Target, a DUF4183 domain-containing protein: MATFGFFSGVVTAISNFWAGAEAPSECYKLMSVQNMDGNMVNFVITPTTYFVDHVMVNIGDPITGFYDANAPAPLIYPPQYRALVMSKASGNQNVKVDFFNSQLVSSDGTLKLNISPLTQIIQENGQAFTGNPANKNLVVIYGTVKIGNPYQTVPYKIIVLCTLL

Starting minibinder: GKIILIPLSEEEQKKINYAAFENPDEIEVLSKDKVRIGDEIYAINLLRYKGKLYLMVQSRDGLRIYRIEE

Predicted starting complex, target first:
Amino acid sequence: MATFGFFSGVVTAISNFWAGAEAPSECYKLMSVQNMDGNMVNFVITPTTYFVDHVMVNIGDPITGFYDANAPAPLIYPPQYRALVMSKASGNQNVKVDFFNSQLVSSDGTLKLNISPLTQIIQENGQAFTGNPANKNLVVIYGTVKIGNPYQTVPYKIIVLCTLL
Amino acid sequence: GKIILIPLSEEEQKKINYAAFENPDEIEVLSKDKVRIGDEIYAINLLRYKGKLYLMVQSRDGLRIYRIEE
């Protein structure tokens, strides 16, 4: 069960990130994000970072980055986090990143999933996930919700974060 | 004494930035601040790494790290 931190803002810079002599540095980026209050976060983008829908992200794009809230991090400002999931803002879909329990309820208690035959269940690389998506860290892509406590949705997609197993 | 700021090369900056990412226990943050000048926000850290003092300054224009000497 992972605890996700997150930060939303606009991408202000993308630069190469040196990840040590043994790492292919061309595969790592530092993505700087700033919100409207002027708060900043630096996301380290690694080969295992999942970009929702595999979209290209450019300077100026609105984005939310998700990281492991329990991972050790230096106390520098801006905070520097290893990005687990990056989600570009879209006006026509919602994205939830959380652990979902055996009843498919998010760990923050706000969202319950009702899976339909049309719901795509995939892993980060877009291939089918044939196991049970319950009790896993998920990226959930959805539209409308049924109001309640928790809110309920029939999601469009569930991405099982297999890199976090 | 007089405080001297010596700009690090890009290679030297990479090593400190990598340490913050992989070995955060090697970075001691002594002070940090956020300063707005015009439309730009500067993130400023005073830090100790392997016994030496550094000033780390970040804005939208990028990251600059200086070694501090007296």
């Amino acid at each position: 069960m992972a605890t996700f931190g997150f930060f939303s803002g606009v991408v202000t810079a993308i630069s190469n990130f040196w990840a040590g002599a043994e790492a292919p540095s061309e595969c790592y980026k530092l993505m700087s994000v700033q919100n409207m209050d002027g708060n900043m976060v630096n996301f380290v983008i690694t080969p295992t970072t999942y970009f929702v829908d595999h979209v290209m992200v450019n300077i100026g794009d609105p984005i939310t980055g998700f990281y492991d809230a329990n991972a050790p991090a230096p106390l520098i400002y801006p905070p520097q986090y290893r990005a687990l999931v990056m989600s570009k803002a879209s006006g026509n879909q919602n994205v939830k990143v959380d652990f979902f329990n055996s009843q498919l309820v998010s760990s923050d208690g706000t969202l319950k999933l009702n899976i339909s035959p049309l719901t795509q269940i995939i892993q980060e690389n877009g291939q089918a996930f044939t196991g049970n998506p319950a009790n896993k860290n998920l990226v959930v892509i959805y539209g409308t919700v049924k109001i309640g406590n928790p809110y309920q949705t029939v999601p469009y997609k569930i991405i099982v974060l297999c890199t976090l197993l | 004494g007089k405080i001297i700021l010596i700009p690090l090369s890009e290679e030297e900056q990479k090593k400190i930035n990598y340490a913050a990412f992989e070995n955060p226990d090697e970075i001691e943050v002594l002070s940090k601040d956020k300063v707005r000048i015009g439309d730009e926000i500067y993130a400023i850290n005073l830090l100790r790494y392997k016994g030496k003092l550094y000033l780390m300054v970040q804005s939208r224009d990028g990251l600059r790290i200086y070694r501090i000497e007296e």

Every structure and effect described here comes from computational prediction, and none has been measured.

## Variant 1: helix 1 and strands 3 and 4

Together, N17Q, A20L, I44V and Q58F are predicted to be advantageous. On strand 4, Q58 hydrogen-bonds to the target's S32 and N42 and rests on its P78; F58 gives up those bonds and packs against N42 and P78. In helix 1, L20 keeps alanine's contact with target P74 and also reaches I76. Q17 loses a backbone hydrogen bond to target Q80, and position 44 has no steady contact either way.

Added hydrophobic packing probably outweighs the lost hydrogen bonds, though this variant cannot assign credit. It becomes the baseline.

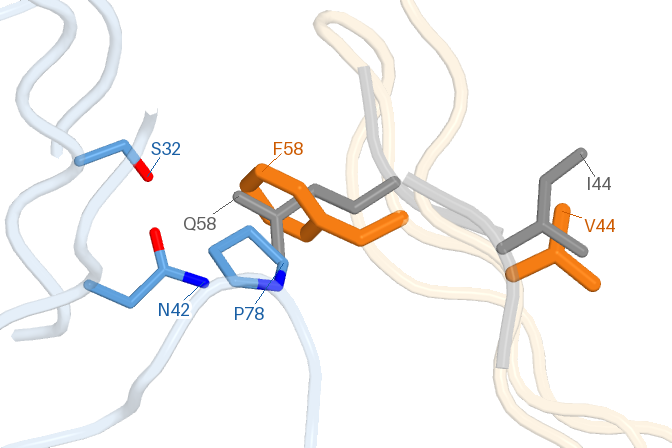
Q58F and I44V with target S32, N42 and P78; old side chains are gray, new ones orange and target residues blue. Dashes in these pictures mark polar contacts in a single prediction; only those that persist from model to model count as bonds in the text.

## Variant 2: the loop after helix 1

D25E is predicted to be neutral. The side chain lengthens and keeps its charge, but neither version makes lasting contact with the target. The baseline keeps D25.

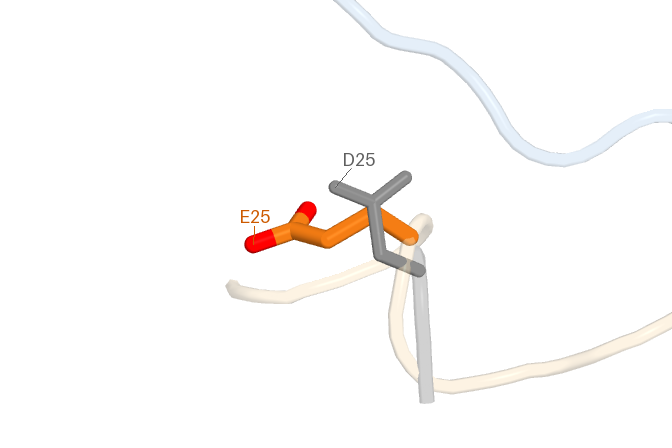
D25E, with no target residue near enough to draw.

## Variant 3: position 14 in helix 1

K14Q scores level with the baseline. Both residues lie against the target's W18, suggesting that this contact relies on the side chain's methylene groups more than its charge. K14 stays.

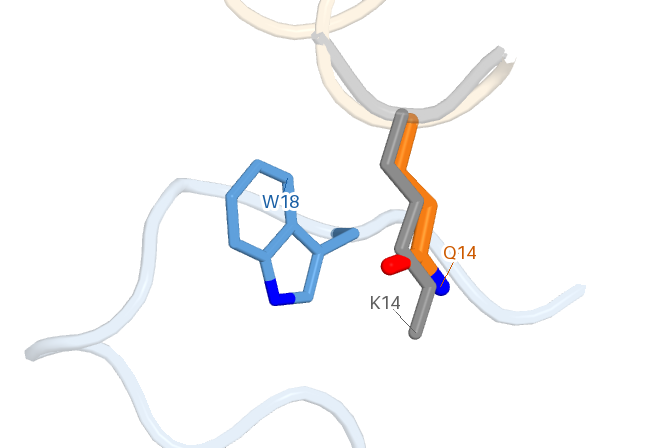
K14Q beside target W18.

## Variant 4: position 58 on strand 4

Reverting one mutation, F58Q, scores far below the baseline. The ring that covers target N42 and P78 is gone, and the binder can no longer be placed with confidence. Glutamine served in the starting design, so its suitability seems to depend on the other residues present. In this background, phenylalanine is strongly favored and is retained.

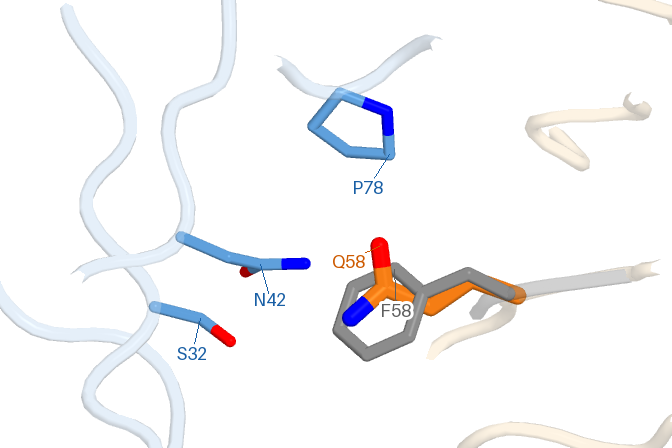
F58Q, overlaid on the earlier design's pose, with target S32, N42 and P78.

## Variant 5: helix 1 and strands 2 and 3

The combination Y18A, L20W, K32L and A43M is predicted to be severely damaging. No reliable pose emerges, so only the old contacts offer clues. Y18A removes a ring from the target's W18, A19 and G20, while K32L removes a hydrogen bond to the backbone of target L75. W20 and M43 add bulk beside the target's P74–P78 loop. Lost packing or crowding could be responsible, and the baseline stands.

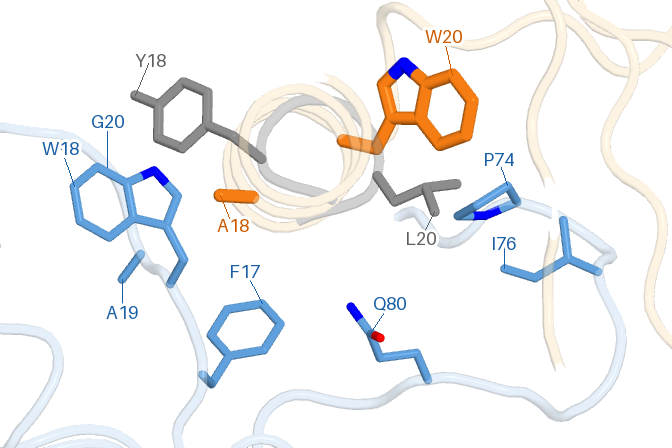
Y18A and L20W with target F17, W18, A19, G20, P74, I76 and Q80.

## Variant 6: helix 1 and strands 2 to 4

With L20A, K34R, A43I and F58Q, the design falls far below the baseline. Its pose is uncertain. The set includes the costly F58Q, shortens the leucine that reaches target I76, and puts a branched residue against target Y77 and P78. It also replaces the lysine that hydrogen-bonds to target N39. F58Q alone could explain the drop, so the others cannot be judged. None is kept.

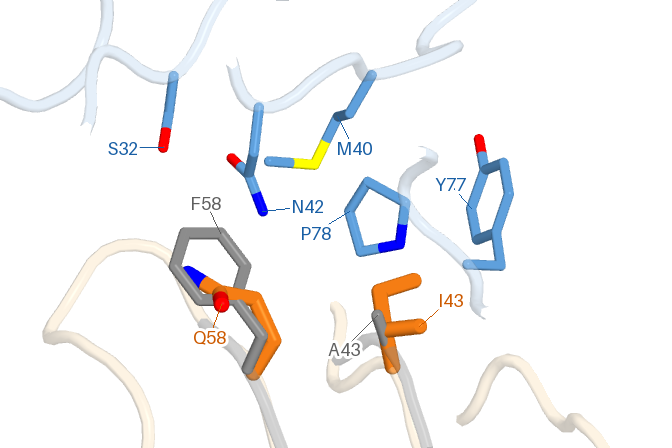
F58Q and A43I with target S32, M40, N42, Y77 and P78.

## Variant 7: helix 1 and strands 2, 4 and 5

Y18F, K34R, F58Q and I68V are predicted to be highly damaging as a group. Three are conservative: F18 retains a ring for target W18, R34 retains a positive charge, and I68 has no steady target contact to lose. The interface nevertheless cannot be modelled confidently, with F58Q again the likeliest cause. The baseline is unchanged.

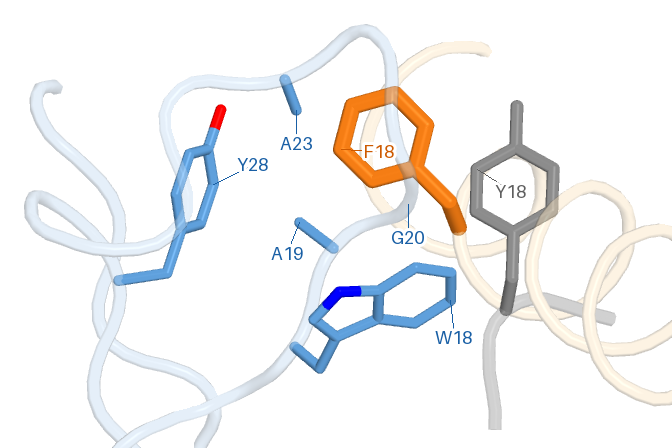
Y18F with target W18, A19, G20, A23 and Y28.

## Variant 8: position 43 on strand 3

A43T on its own scores far below the baseline. Alanine's methyl group sits against target Y77 and P78, and threonine leaves the complex without a dependable pose. There is probably too little room for a branched, polar side chain, which would also fit the failures of variants carrying methionine or isoleucine here. The mutation is dropped.

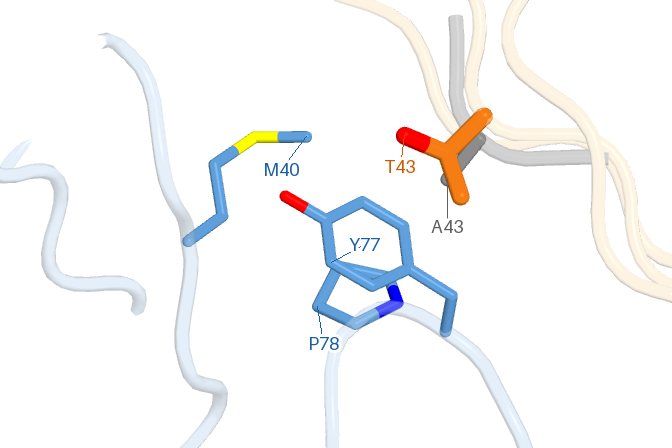
A43T, superimposed on the earlier design's pose, with target M40, Y77 and P78.

## Variant 9: helix 1 and strands 3 and 4

Heavy damage is predicted for K15R, F21I, I41M and M56A. In the baseline, F21 spans target F17, A19, V44 and R82, I41 meets target M40, and M56 meets target I76; K15 only grazes target W18. Shrinking F21 and M56 plausibly removes important hydrophobic packing, but the new pose is too uncertain to confirm this. All four are discarded.

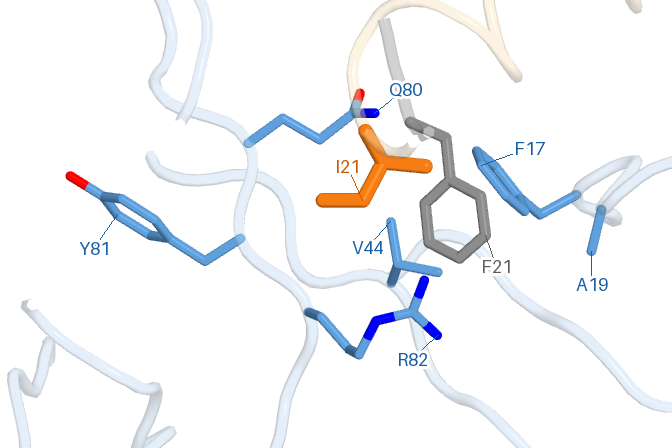
F21I with target F17, A19, V44, Q80, Y81 and R82.

## Variant 10: positions 43 and 60

A43G with R60K scores above the baseline. Glycine merely brushes target Y77 and P78, where alanine packed against them, and loop position 60 has no steady contact before or after. Given the threonine result, extra room for the target's loop is a plausible explanation, although neither mutation is tested alone. Both enter the baseline.

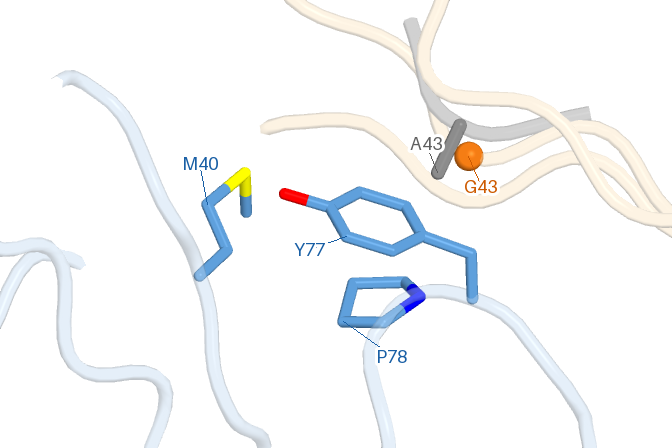
A43G with target M40, Y77 and P78.

## Variant 11: position 32 on strand 2

K32A is predicted to be advantageous. In the current baseline, the lysine lies along target L75, I76 and Y77 without its earlier hydrogen bond, whereas alanine touches only I76. Fewer contacts can be better: a long, charged side chain may be costly to confine against such a nonpolar loop. A32 is carried forward.

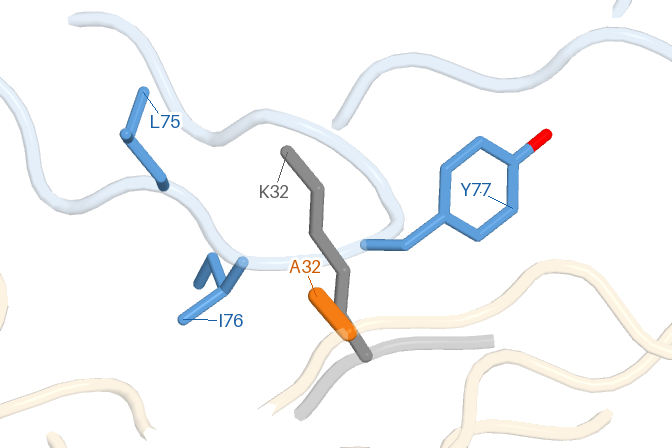
K32A with target L75, I76 and Y77.

## Variant 12: position 33 and the turn between strands 4 and 5

D33E, S59H, D61G and G62K together score above the baseline. Position 33 still just skims target Y77, and positions 59 and 62 have no steady target contact. G61 comes lightly against target A13, S15 and S32, while F58 loses a contact with target M40. These small shifts do not clearly explain the gain, though the turn may sit more comfortably. This variant is the new baseline.

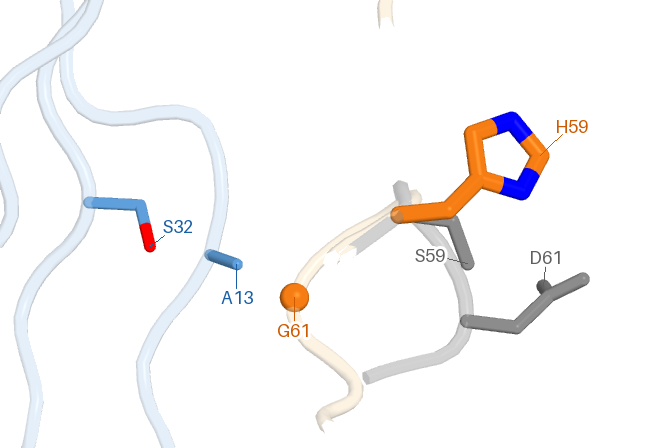
D61G and S59H with target A13 and S32, the old binder overlaid on the new pose.

## Variant 13: positions 21 and 29

Pairing F21V with V29L is predicted to be very damaging. Valine at 21 holds on to target F17 but loses A19, V44 and R82. On strand 2, L29 contacts target L75 and I76 just as valine did. The missing ring is therefore the likelier cause, consistent with the earlier variant carrying F21I. Neither mutation is adopted.

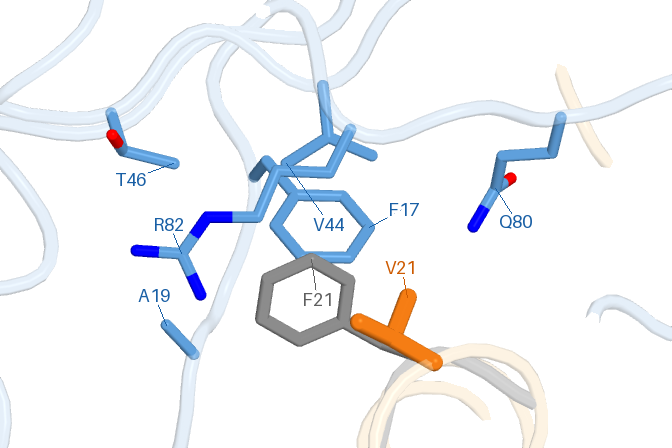
F21V with target F17, A19, V44, T46, Q80 and R82.

## Variant 14: positions 22 and 58

E22D plus F58P lands far below the baseline. The shorter aspartate loses the salt bridge from helix 1 to target R82. Proline still touches target P78 but not N42, and may distort strand 4 because it lacks a backbone NH. New contacts from Q17 to target F17 and from G61's backbone to target S15 do not compensate. E22 and F58 remain.

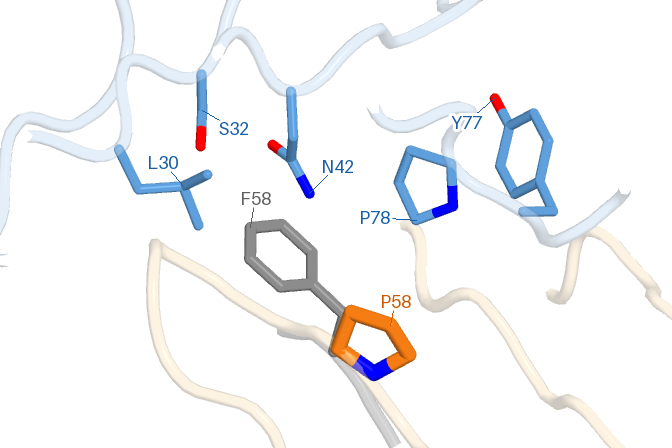
F58P with target L30, S32, N42, Y77 and P78.

## Variant 15: strands 2 to 4

The set E33M, K34Q, N45L and F58M is predicted to be strongly damaging. No convincing pose is found. K34 normally hydrogen-bonds to target N39, and N45 to the backbone of target Y77, a bond that leucine's side chain cannot make. M58 is hydrophobic but lacks a flat ring, while E33 has little contact to lose. Several losses may add up, and the baseline holds.

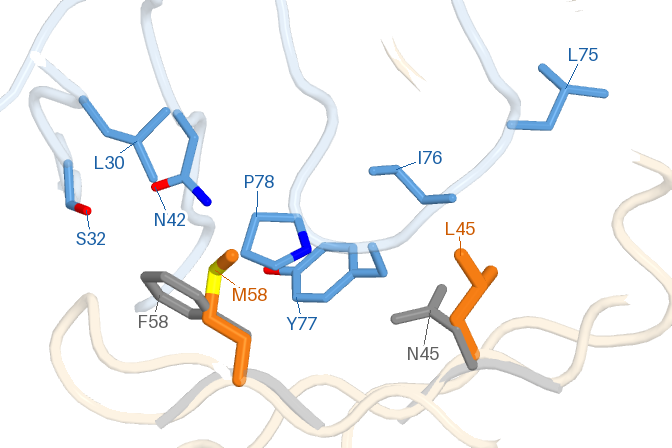
F58M and N45L, placed on the earlier design's pose, with target L30, S32, N42, L75, I76, Y77 and P78.

## Variant 16: position 47 on strand 3

L47Y scores below the baseline. Leucine lightly touches target I76, but tyrosine finds no steady partner. Elsewhere, F21 loses target A19 and V29 loses target I76, while P24 gains target P72 and A73. The larger ring may nudge the binder out of position, so L47 stays.

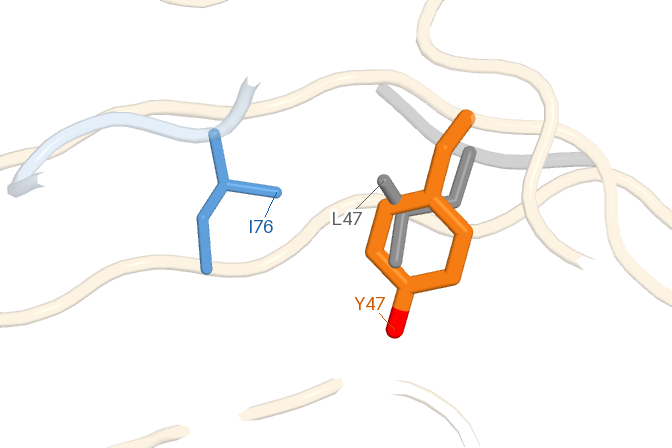
L47Y beside target I76.

## What the predictions favor

The best design is variant 12, which scores far above the start and has a confidently predicted interface: GKIILIPLSEEEQKKIQYALFENPDEIEVLSAEKVRIGDEIYGVNLLRYKGKLYLMVFHKGKLRIYRIEE

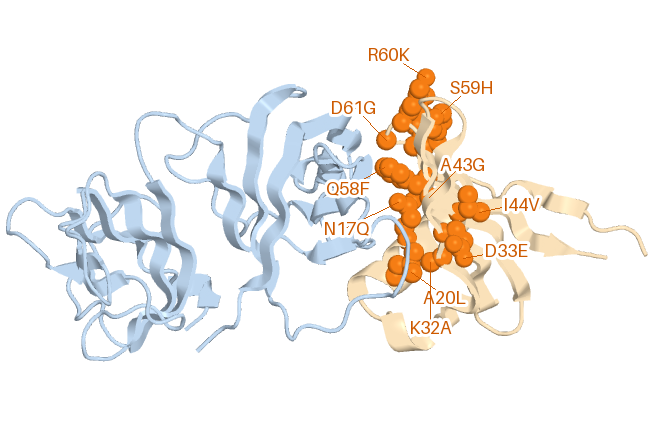
The final complex, with the target pale blue, the binder pale orange and side chains that differ from the start as orange spheres.

The predictions favor two aromatic anchors on the binder: F58 against target N42 and P78, and F21 across target F17, A19, V44 and R82. The evidence is most direct for F58. Binder Y18 and K14 cover target W18, with glutamine tolerated at 14.

The target's P74–P78 loop appears to suit nonpolar residues of modest size, supplied by binder L20, P24, V29, A32 and M56, with glycine leaving room at 43. Nearby, binder I41 meets target G38 and M40.

The best model also retains three polar links from binder to target: E22 to R82, K34 to N39, and N45 to the Y77 backbone. None is tested in isolation.

The predictions argue against replacing either phenylalanine anchor, adding bulk at 43, keeping a long lysine at 32, or placing tyrosine at 47.